# Mutating a minibinder against ribulose-phosphate 3-epimerase

The binder covered a surface of loops and neighbouring helices on ribulose-phosphate 3-epimerase from Planctomycetota. This patch combined a stretch of proline, glycine and threonine with nonpolar side chains and several glutamates.

Target sequence: MVNRREQLTSGRPWIAPSMLKCDFGDLAGELAALEKATQTPLIHFDVMDAHFVPNLSYGAMLIESVRSRTDLPFEAHLMISEPARYLDDYIKAGCDIITFHIEAVPEPTELLQKIKSHGRMAGLALNPGTPVASIEPFLADCDLVLVMSVEPGFGGQQFMPVALEKIQAIREKLKPEQLLSVDGGIGLDTIAPCANSGADTFVCGSSIFNEADYPTAMDGLLTAISAGKR

Starting minibinder, 89 residues: MKKVELVFYRAVIVYHPDDENKYYSVIAKETPDGVTYTVYDKKENPIDFSNAEELLKFLKENLLPDAKDLKVEKTGEGWYRISFEYEER

A model of the two together, with the target as the first chain:
Amino acid sequence: MVNRREQLTSGRPWIAPSMLKCDFGDLAGELAALEKATQTPLIHFDVMDAHFVPNLSYGAMLIESVRSRTDLPFEAHLMISEPARYLDDYIKAGCDIITFHIEAVPEPTELLQKIKSHGRMAGLALNPGTPVASIEPFLADCDLVLVMSVEPGFGGQQFMPVALEKIQAIREKLKPEQLLSVDGGIGLDTIAPCANSGADTFVCGSSIFNEADYPTAMDGLLTAISAGKR
Amino acid sequence: MKKVELVFYRAVIVYHPDDENKYYSVIAKETPDGVTYTVYDKKENPIDFSNAEELLKFLKENLLPDAKDLKVEKTGEGWYRISFEYEER
Repeated sequence: MVNRREQLTSGRPWIAPSMLKCDFGDLAGELAALEKATQTPLIHFDVMDAHFVPNLSYGAMLIESVRSRTDLPFEAHLMISEPARYLDDYIKAGCDIITFHIEAVPEPTELLQKIKSHGRMAGLALNPGTPVASIEPFLADCDLVLVMSVEPGFGGQQFMPVALEKIQAIREKLKPEQLLSVDGGIGLDTIAPCANSGADTFVCGSSIFNEADYPTAMDGLLTAISAGKR
Repeated sequence: MKKVELVFYRAVIVYHPDDENKYYSVIAKETPDGVTYTVYDKKENPIDFSNAEELLKFLKENLLPDAKDLKVEKTGEGWYRISFEYEER
């Protein structure tokens, strides 16, 4: 059995395809195409409840339906107003990382610890308008921190440069084994600045799914990280 | 006149329309006595406001002096809207 913590901490940098942009009519085929990548991707599922964000996407049932189709690691990004209420569904769906927002749970310690008690990695996300100070007291309980570089719940937004300063500030406070993820407008022009600021996990949507060959797109993103040296 | 409308869940960045280097983060918090607001500058220095009127005065004076009809409204549980009219140069 794969040790997910070791896999996730040792496999950095991670390209994390945002499945929101894939062809849901052939979700298993999309995962199979992503699995052909030279470097293993971290599958990122954007869960939206129409309360925390003004859009509705999908829930644990869709994620569960494809869990057995791949051994790839799964992250559930819970853009929902009551993540604690639905946690058990994402555990059952086979999510390896469960990430929820500080804005939804201002006192996140109990939920972070509950996620870890189920043997899963606990993620804590913050929106562009939320200060780093809001999550700083809770960083020791996190396996992953997710910095949003767009407002959550909308597609097609441009990368917000304020995220770079947040990434840097958070990296300085994290231990080496903790993951630092960025989501929103990540592509060839923005991924290297994010990596140079300290991000090691990169959630990408259209920069992968608008390309003809997903493995080639992901390799290009990884190359951009290396080529963008500080 | 252009209308700017920011619909957000508890936290948002409000930018000056002509200068993306001028902005404040605005956090709305519900309390038993109503909605309070905290504003953060780039260095995350907080300023607390007891009500919408105080928040709007601060934003008008320090970020948006040329804005008209500057408002903040609660639009649902945890949801807010900041809106104003702004004349393009």

The binder's strands lay across the target loop from P128 to P131, reaching target H51, F52, E103 and V162. Each variant was made from the running best and compared with it. All structures and binding effects here were computed, so they are plausible estimates rather than measurements.

## R to Q at position 10, V to I at position 72, I to L at position 82

Binder R10 hydrogen-bonded to the backbone of target E103, while V72 and I82 had no steady target contact. The mutations were predicted to be tolerated, without gain, and were not kept. Q10 made the same bond, which apparently needed no positive charge.

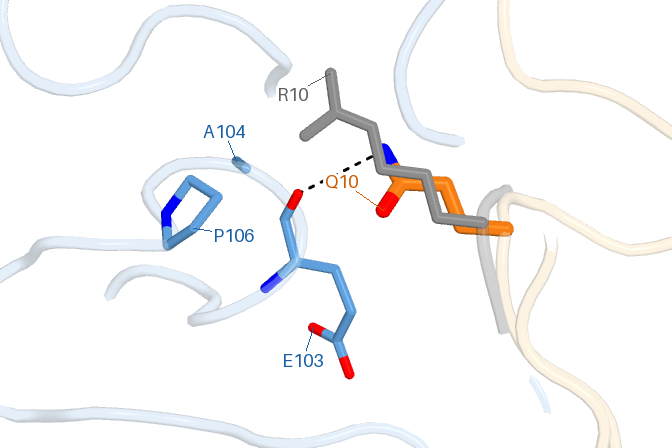
R to Q at position 10, with the old side chain gray, the new one orange and target E103, A104 and P106 blue. Only one of the repeated predictions is pictured each time, with dashes for its possible hydrogen bonds; some don't hold up in repeat predictions, and the text doesn't count them.

## Y to K at position 9, I to Q at position 13

Binder Y9 rested against target F52 and E103, and I13 against target P128, G129 and V162. The variant was predicted to bind worse and was dropped. Its placement was uncertain, but either polar replacement may have weakened nonpolar packing.

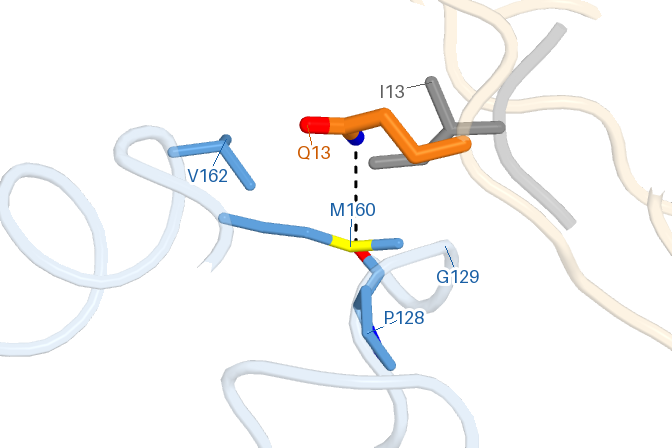
I to Q at position 13, beside target P128, G129, M160 and V162.

## A to G at position 11, Y to G at position 15, I to K at position 27

Binder A11 sat on target G129, Y15 grazed M160 and V162, and I27 skimmed G129 to P131. The modelled interface deteriorated, and the mutations were discarded. No reliable arrangement emerged; the glycines may have loosened their strand as well as removing contact surface.

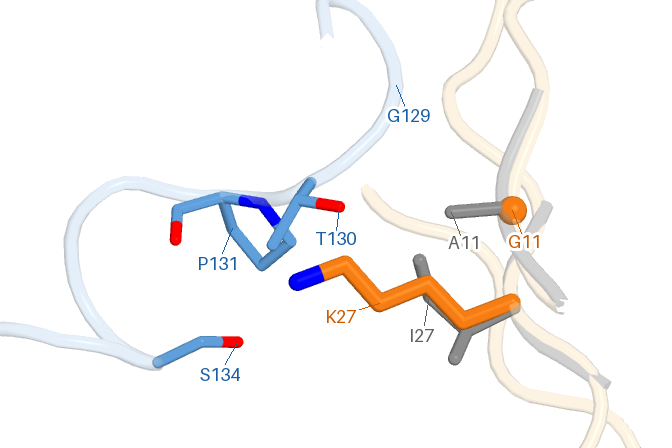
I to K at position 27 and A to G at position 11, overlaid on the earlier pose near target G129, T130 and P131.

## Y to F at position 9, A to L at position 11, V to E at position 12

Binder Y9 met target F52 and E103, A11 met G129, and V12 brushed G129 and E151. This variant underperformed in silico and was set aside. Its geometry was unresolved, though crowding by leucine or repulsion from target E151 could have contributed.

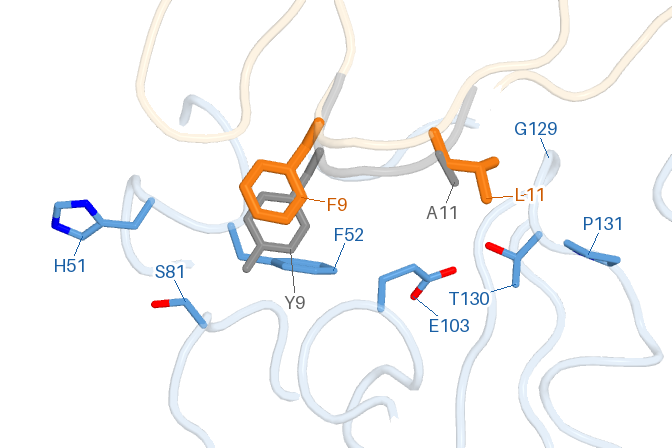
Y to F at position 9 and A to L at position 11, near target F52, E103 and G129.

## V to I at position 7

Binder V7 had no persistent target contact. Predicted binding was essentially unchanged, and valine stayed. Isoleucine just reached target F154, probably too lightly to matter.

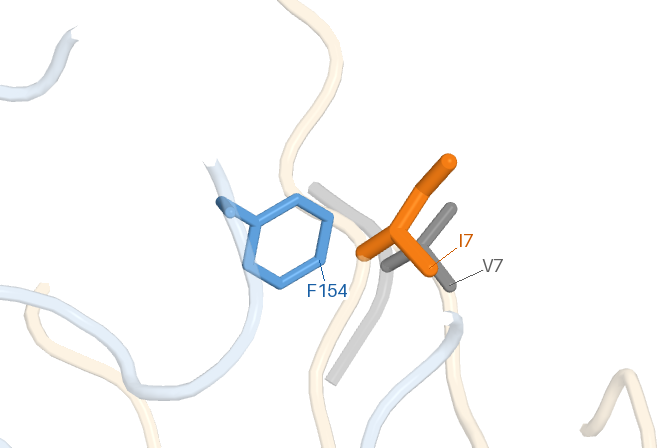
V to I at position 7, beside target F154.

## Y to Q at position 40

Binder Y40 lay against target P131. The mutation was predicted to be damaging and was rejected. The complex could not be modelled confidently, but aromatic rings stack well on proline, and glutamine presumably lost that fit.

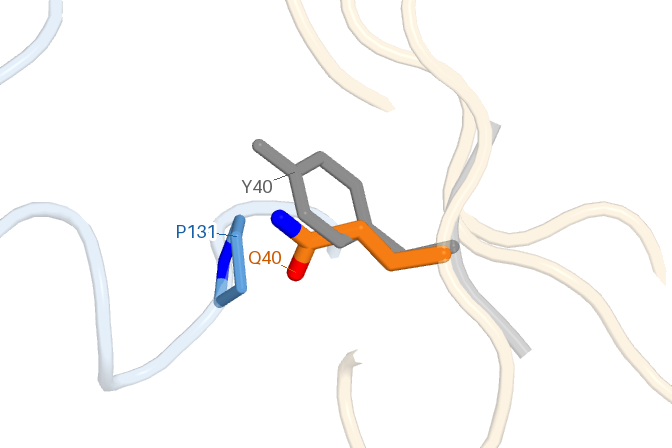
Y to Q at position 40, beside target P131.

## I to W at position 27

Binder I27 lightly touched target G129, T130 and P131. Tryptophan performed about equally in silico and was not adopted. The binder's placement was uncertain, leaving open how the large ring was accommodated.

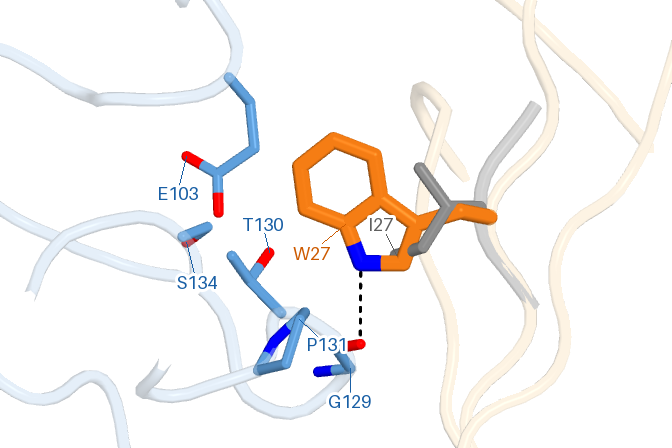
I to W at position 27, near target G129, T130 and P131.

## Y to S at position 40, E to M at position 44

Both binder residues contacted target P131, and E44 also pressed against V132 and hydrogen-bonded to the backbones of V132 and A133. The variant was a poorer predicted binder and was dropped. It gave no dependable structure, but serine lacks the ring and methionine the carboxylate, so either loss might have mattered.

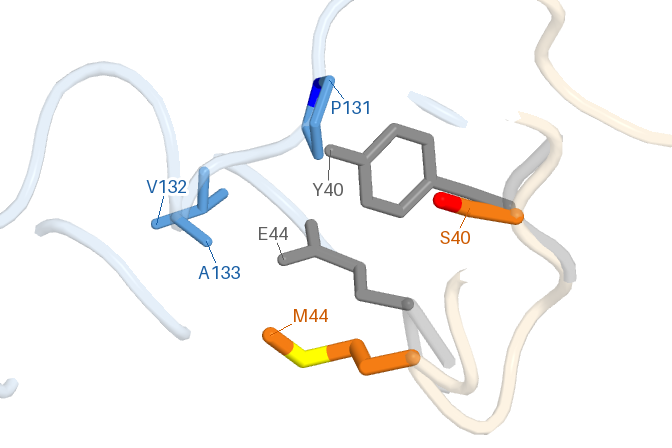
E to M at position 44 and Y to S at position 40, overlaid on the earlier pose near target P131, V132 and A133.

## V to N at position 12

Binder V12 made only glancing contact with target G129 and E151. The variant was predicted to bind worse, so valine remained. Its new contacts could not be assigned; asparagine may have supported the strand less well than valine.

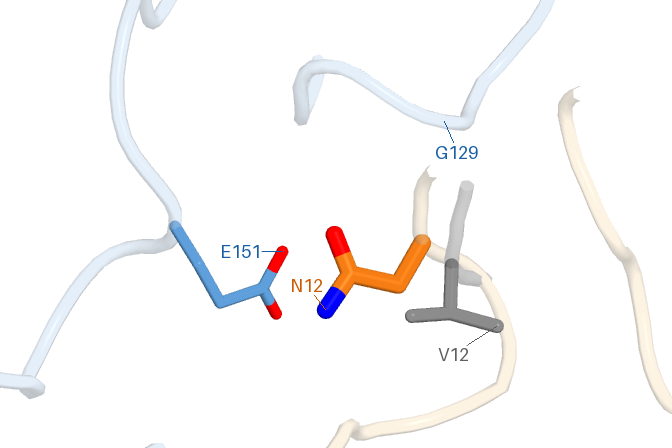
V to N at position 12, near target G129 and E151.

## R to Q at position 10, I to V at position 27

Binder R10 bonded to the backbone of target E103, and I27 skimmed target G129 to P131. The modelled interface improved, making this the running best. Q10 kept the bond and also nestled against E103, while V27 brushed G129 and P131. Glutamine had brought no gain in its earlier combination, hinting at a role for valine, but neither mutation was tested alone.

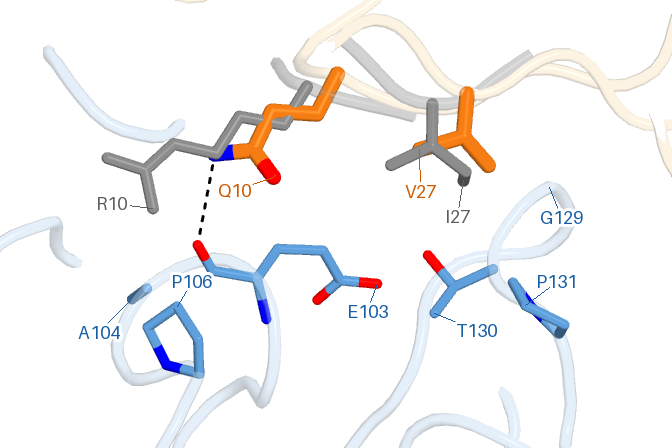
R to Q at position 10 and I to V at position 27, near target E103, G129 and P131.

## I to V at position 13, E to Y at position 20, E to D at position 44

Binder I13 now contacted target P128, G129, M160 and V162, while E20 had no steady partner. Binder E44 lay against target P131 and V132, bonding to the backbones of V132 and A133. The variant was predicted to bind far worse and was discarded. No trustworthy pose resulted, but aspartate may have been too short to reach that backbone.

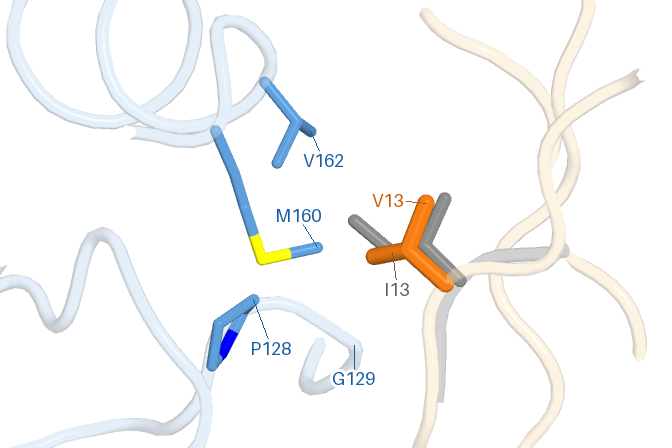
I to V at position 13, beside target P128, G129, M160 and V162.

## I to V at position 13, K to R at position 42

Binder I13 contacted target P128, G129, M160 and V162, and K42 scarcely reached target E165. This variant outperformed the running best in silico and replaced it. V13 retained P128 and M160, R42 formed a salt bridge with E165, and binder Y15 gained a hydrogen bond to the backbone of V162. The salt bridge plausibly helped, although its effect was not isolated. Valine alone thus seemed unlikely to explain the preceding loss.

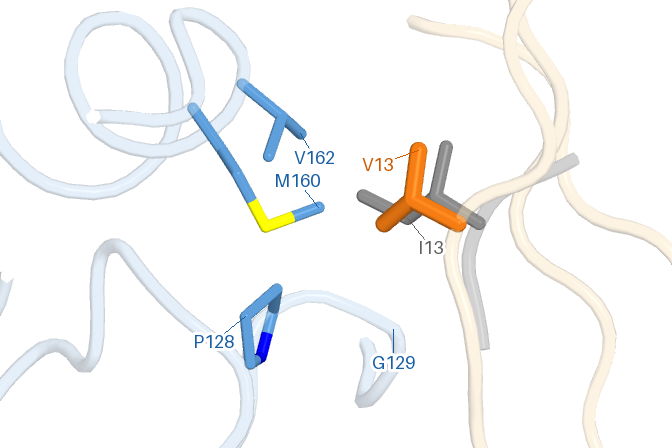
I to V at position 13, with target P128, G129, M160 and V162.

## V to T at position 7, Y to R at position 9, E to K at position 44

Binder V7 grazed target F154, Y9 rested on F52 and E103, and E44 held the stretch from P131 to A133. The modelled interface deteriorated sharply, and none of the mutations was kept. The binding geometry was unclear, but lysine cannot accept hydrogen bonds from backbone amides, and losing the aromatic ring may have added to the cost.

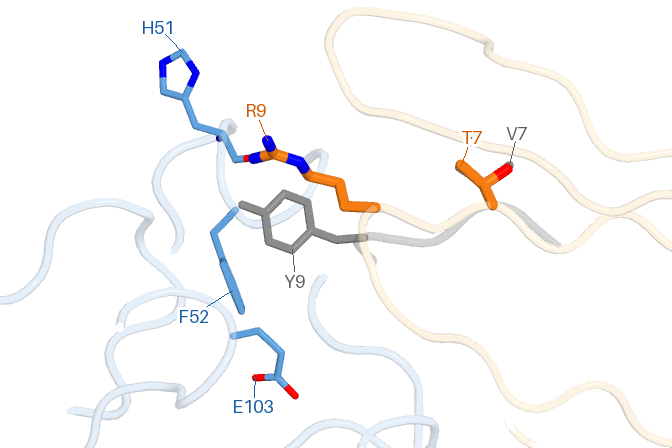
Y to R at position 9 and V to T at position 7, overlaid on the earlier pose near target H51, F52 and E103.

## V to W at position 13

Binder V13 fitted against target P128 and M160. Tryptophan was predicted to be severely damaging and was rejected. The binder could not be placed reliably; a site that accepted valine and isoleucine probably lacked room for an indole ring.

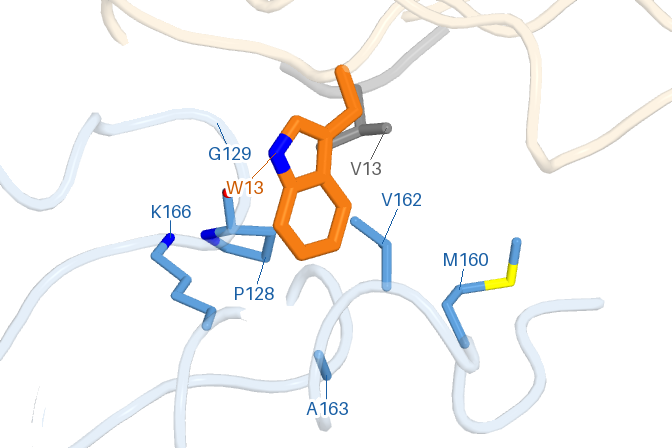
V to W at position 13, near target P128, M160 and V162.

## W to N at position 79

Binder W79 hydrogen-bonded to the backbone of target H51 and covered F52, V53 and P54. The variant was a better predicted binder and became the running best. N79 kept the bond but gave up the packing. Binder V13 gained a backbone hydrogen bond to target E151, while Y15 lost its bond to target V162. The smaller residue may have let the sheet settle differently.

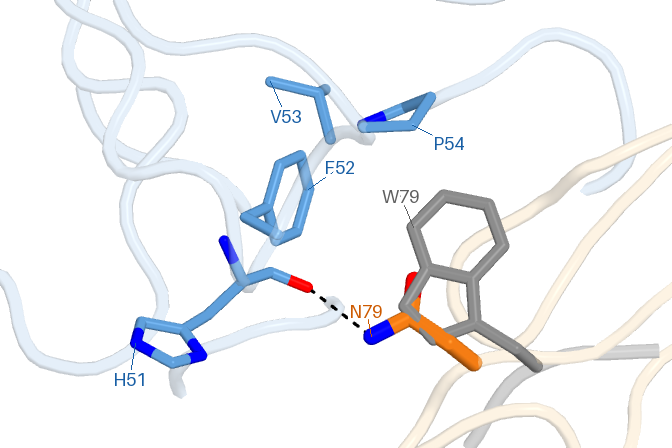
W to N at position 79, beside target H51, F52, V53 and P54.

## V to I at position 7

In this running best, binder V7 lacked a steady target contact. Isoleucine was again predicted to be neutral and was not retained. It brushed target P54, apparently adding little useful surface.

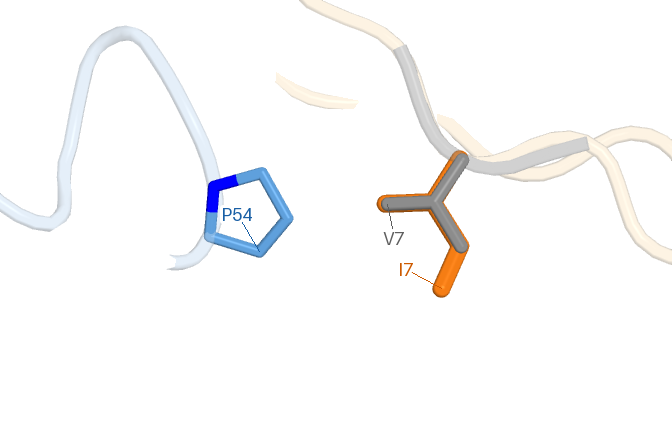
V to I at position 7, beside target P54.

## S to Y at position 25

Binder S25 sat against target G129. The variant greatly underperformed in silico, so serine stayed. Tyrosine contacted target G129, P131 and V162, but the bond between binder V13 and target E151 disappeared. The ring may have propped the surfaces apart despite its added contacts.

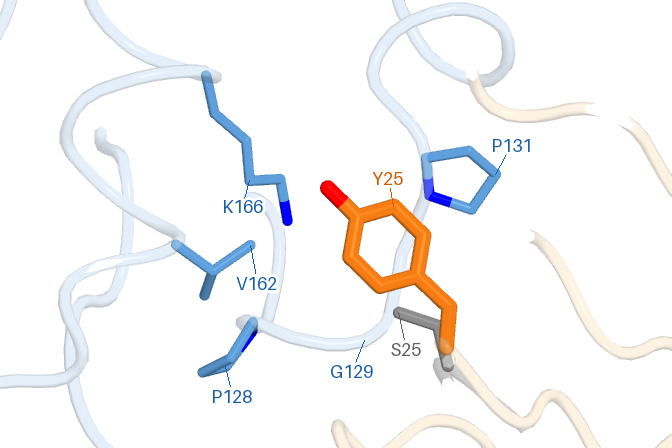
S to Y at position 25, near target G129, P131 and V162.

## D to Y at position 18, G to N at position 78, F to Y at position 84

None of these binder residues made steady contact with the target. The variant was predicted to bind better and became the running best. The replacements made no steady contact either, so direct contacts did not explain the gain, and no single mutation could be credited.

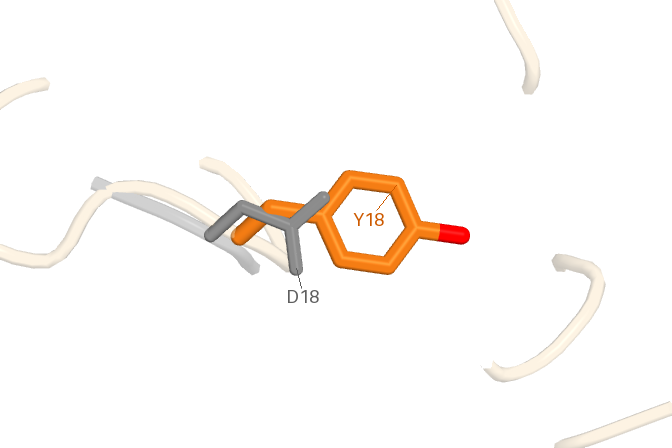
D to Y at position 18, with no target residue close enough to be drawn.

## The resulting design

The overall best design was: MKKVELVFYQAVVVYHPYDENKYYSVVAKETPDGVTYTVYDRKENPIDFSNAEELLKFLKENLLPDAKDLKVEKTGENNYRISYEYEER

It carried Q10, V13, Y18, V27, R42, N78, N79 and Y84. Its interface was modelled with confidence, and it was predicted to bind far better than the starting design.

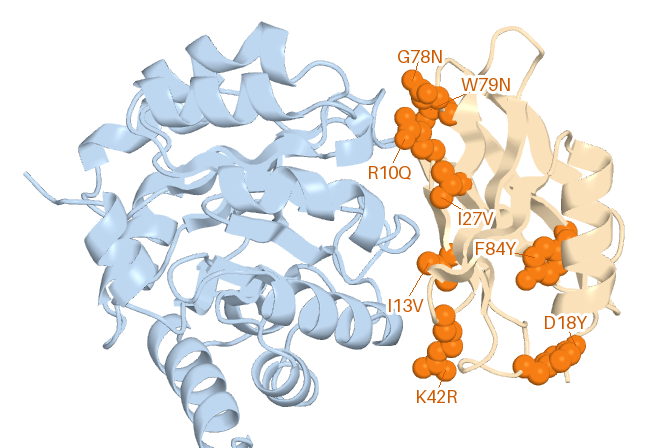
The final complex, with the target pale blue, the binder pale orange and side chains that differ from the start as orange spheres.

## What this target wanted from a binder

The predictions favored compact side chains over the central target loop: binder A11 and S25 against G129, and V13 against P128 and M160, with its backbone bonded to E151. Binder tyrosines surrounded them, with Y9 on target H51, F52 and E103, Y15 on M160, Y23 on V162 and Y40 on P131. Binder V7 added packing against target P54.

The favored polar side chains mostly engaged the target's backbone: binder Q10 at E103, E44 at V132 and N79 at H51, where asparagine served better than tryptophan. Binder R42 supplied a positive charge opposite target E165.

Single mutations argued against large aromatic rings at binder positions 13 and 25, asparagine at 12 and glutamine at 40. Every variant that replaced Y9 or E44 was also predicted to bind worse, so both appeared worth preserving, although neither was ever mutated alone.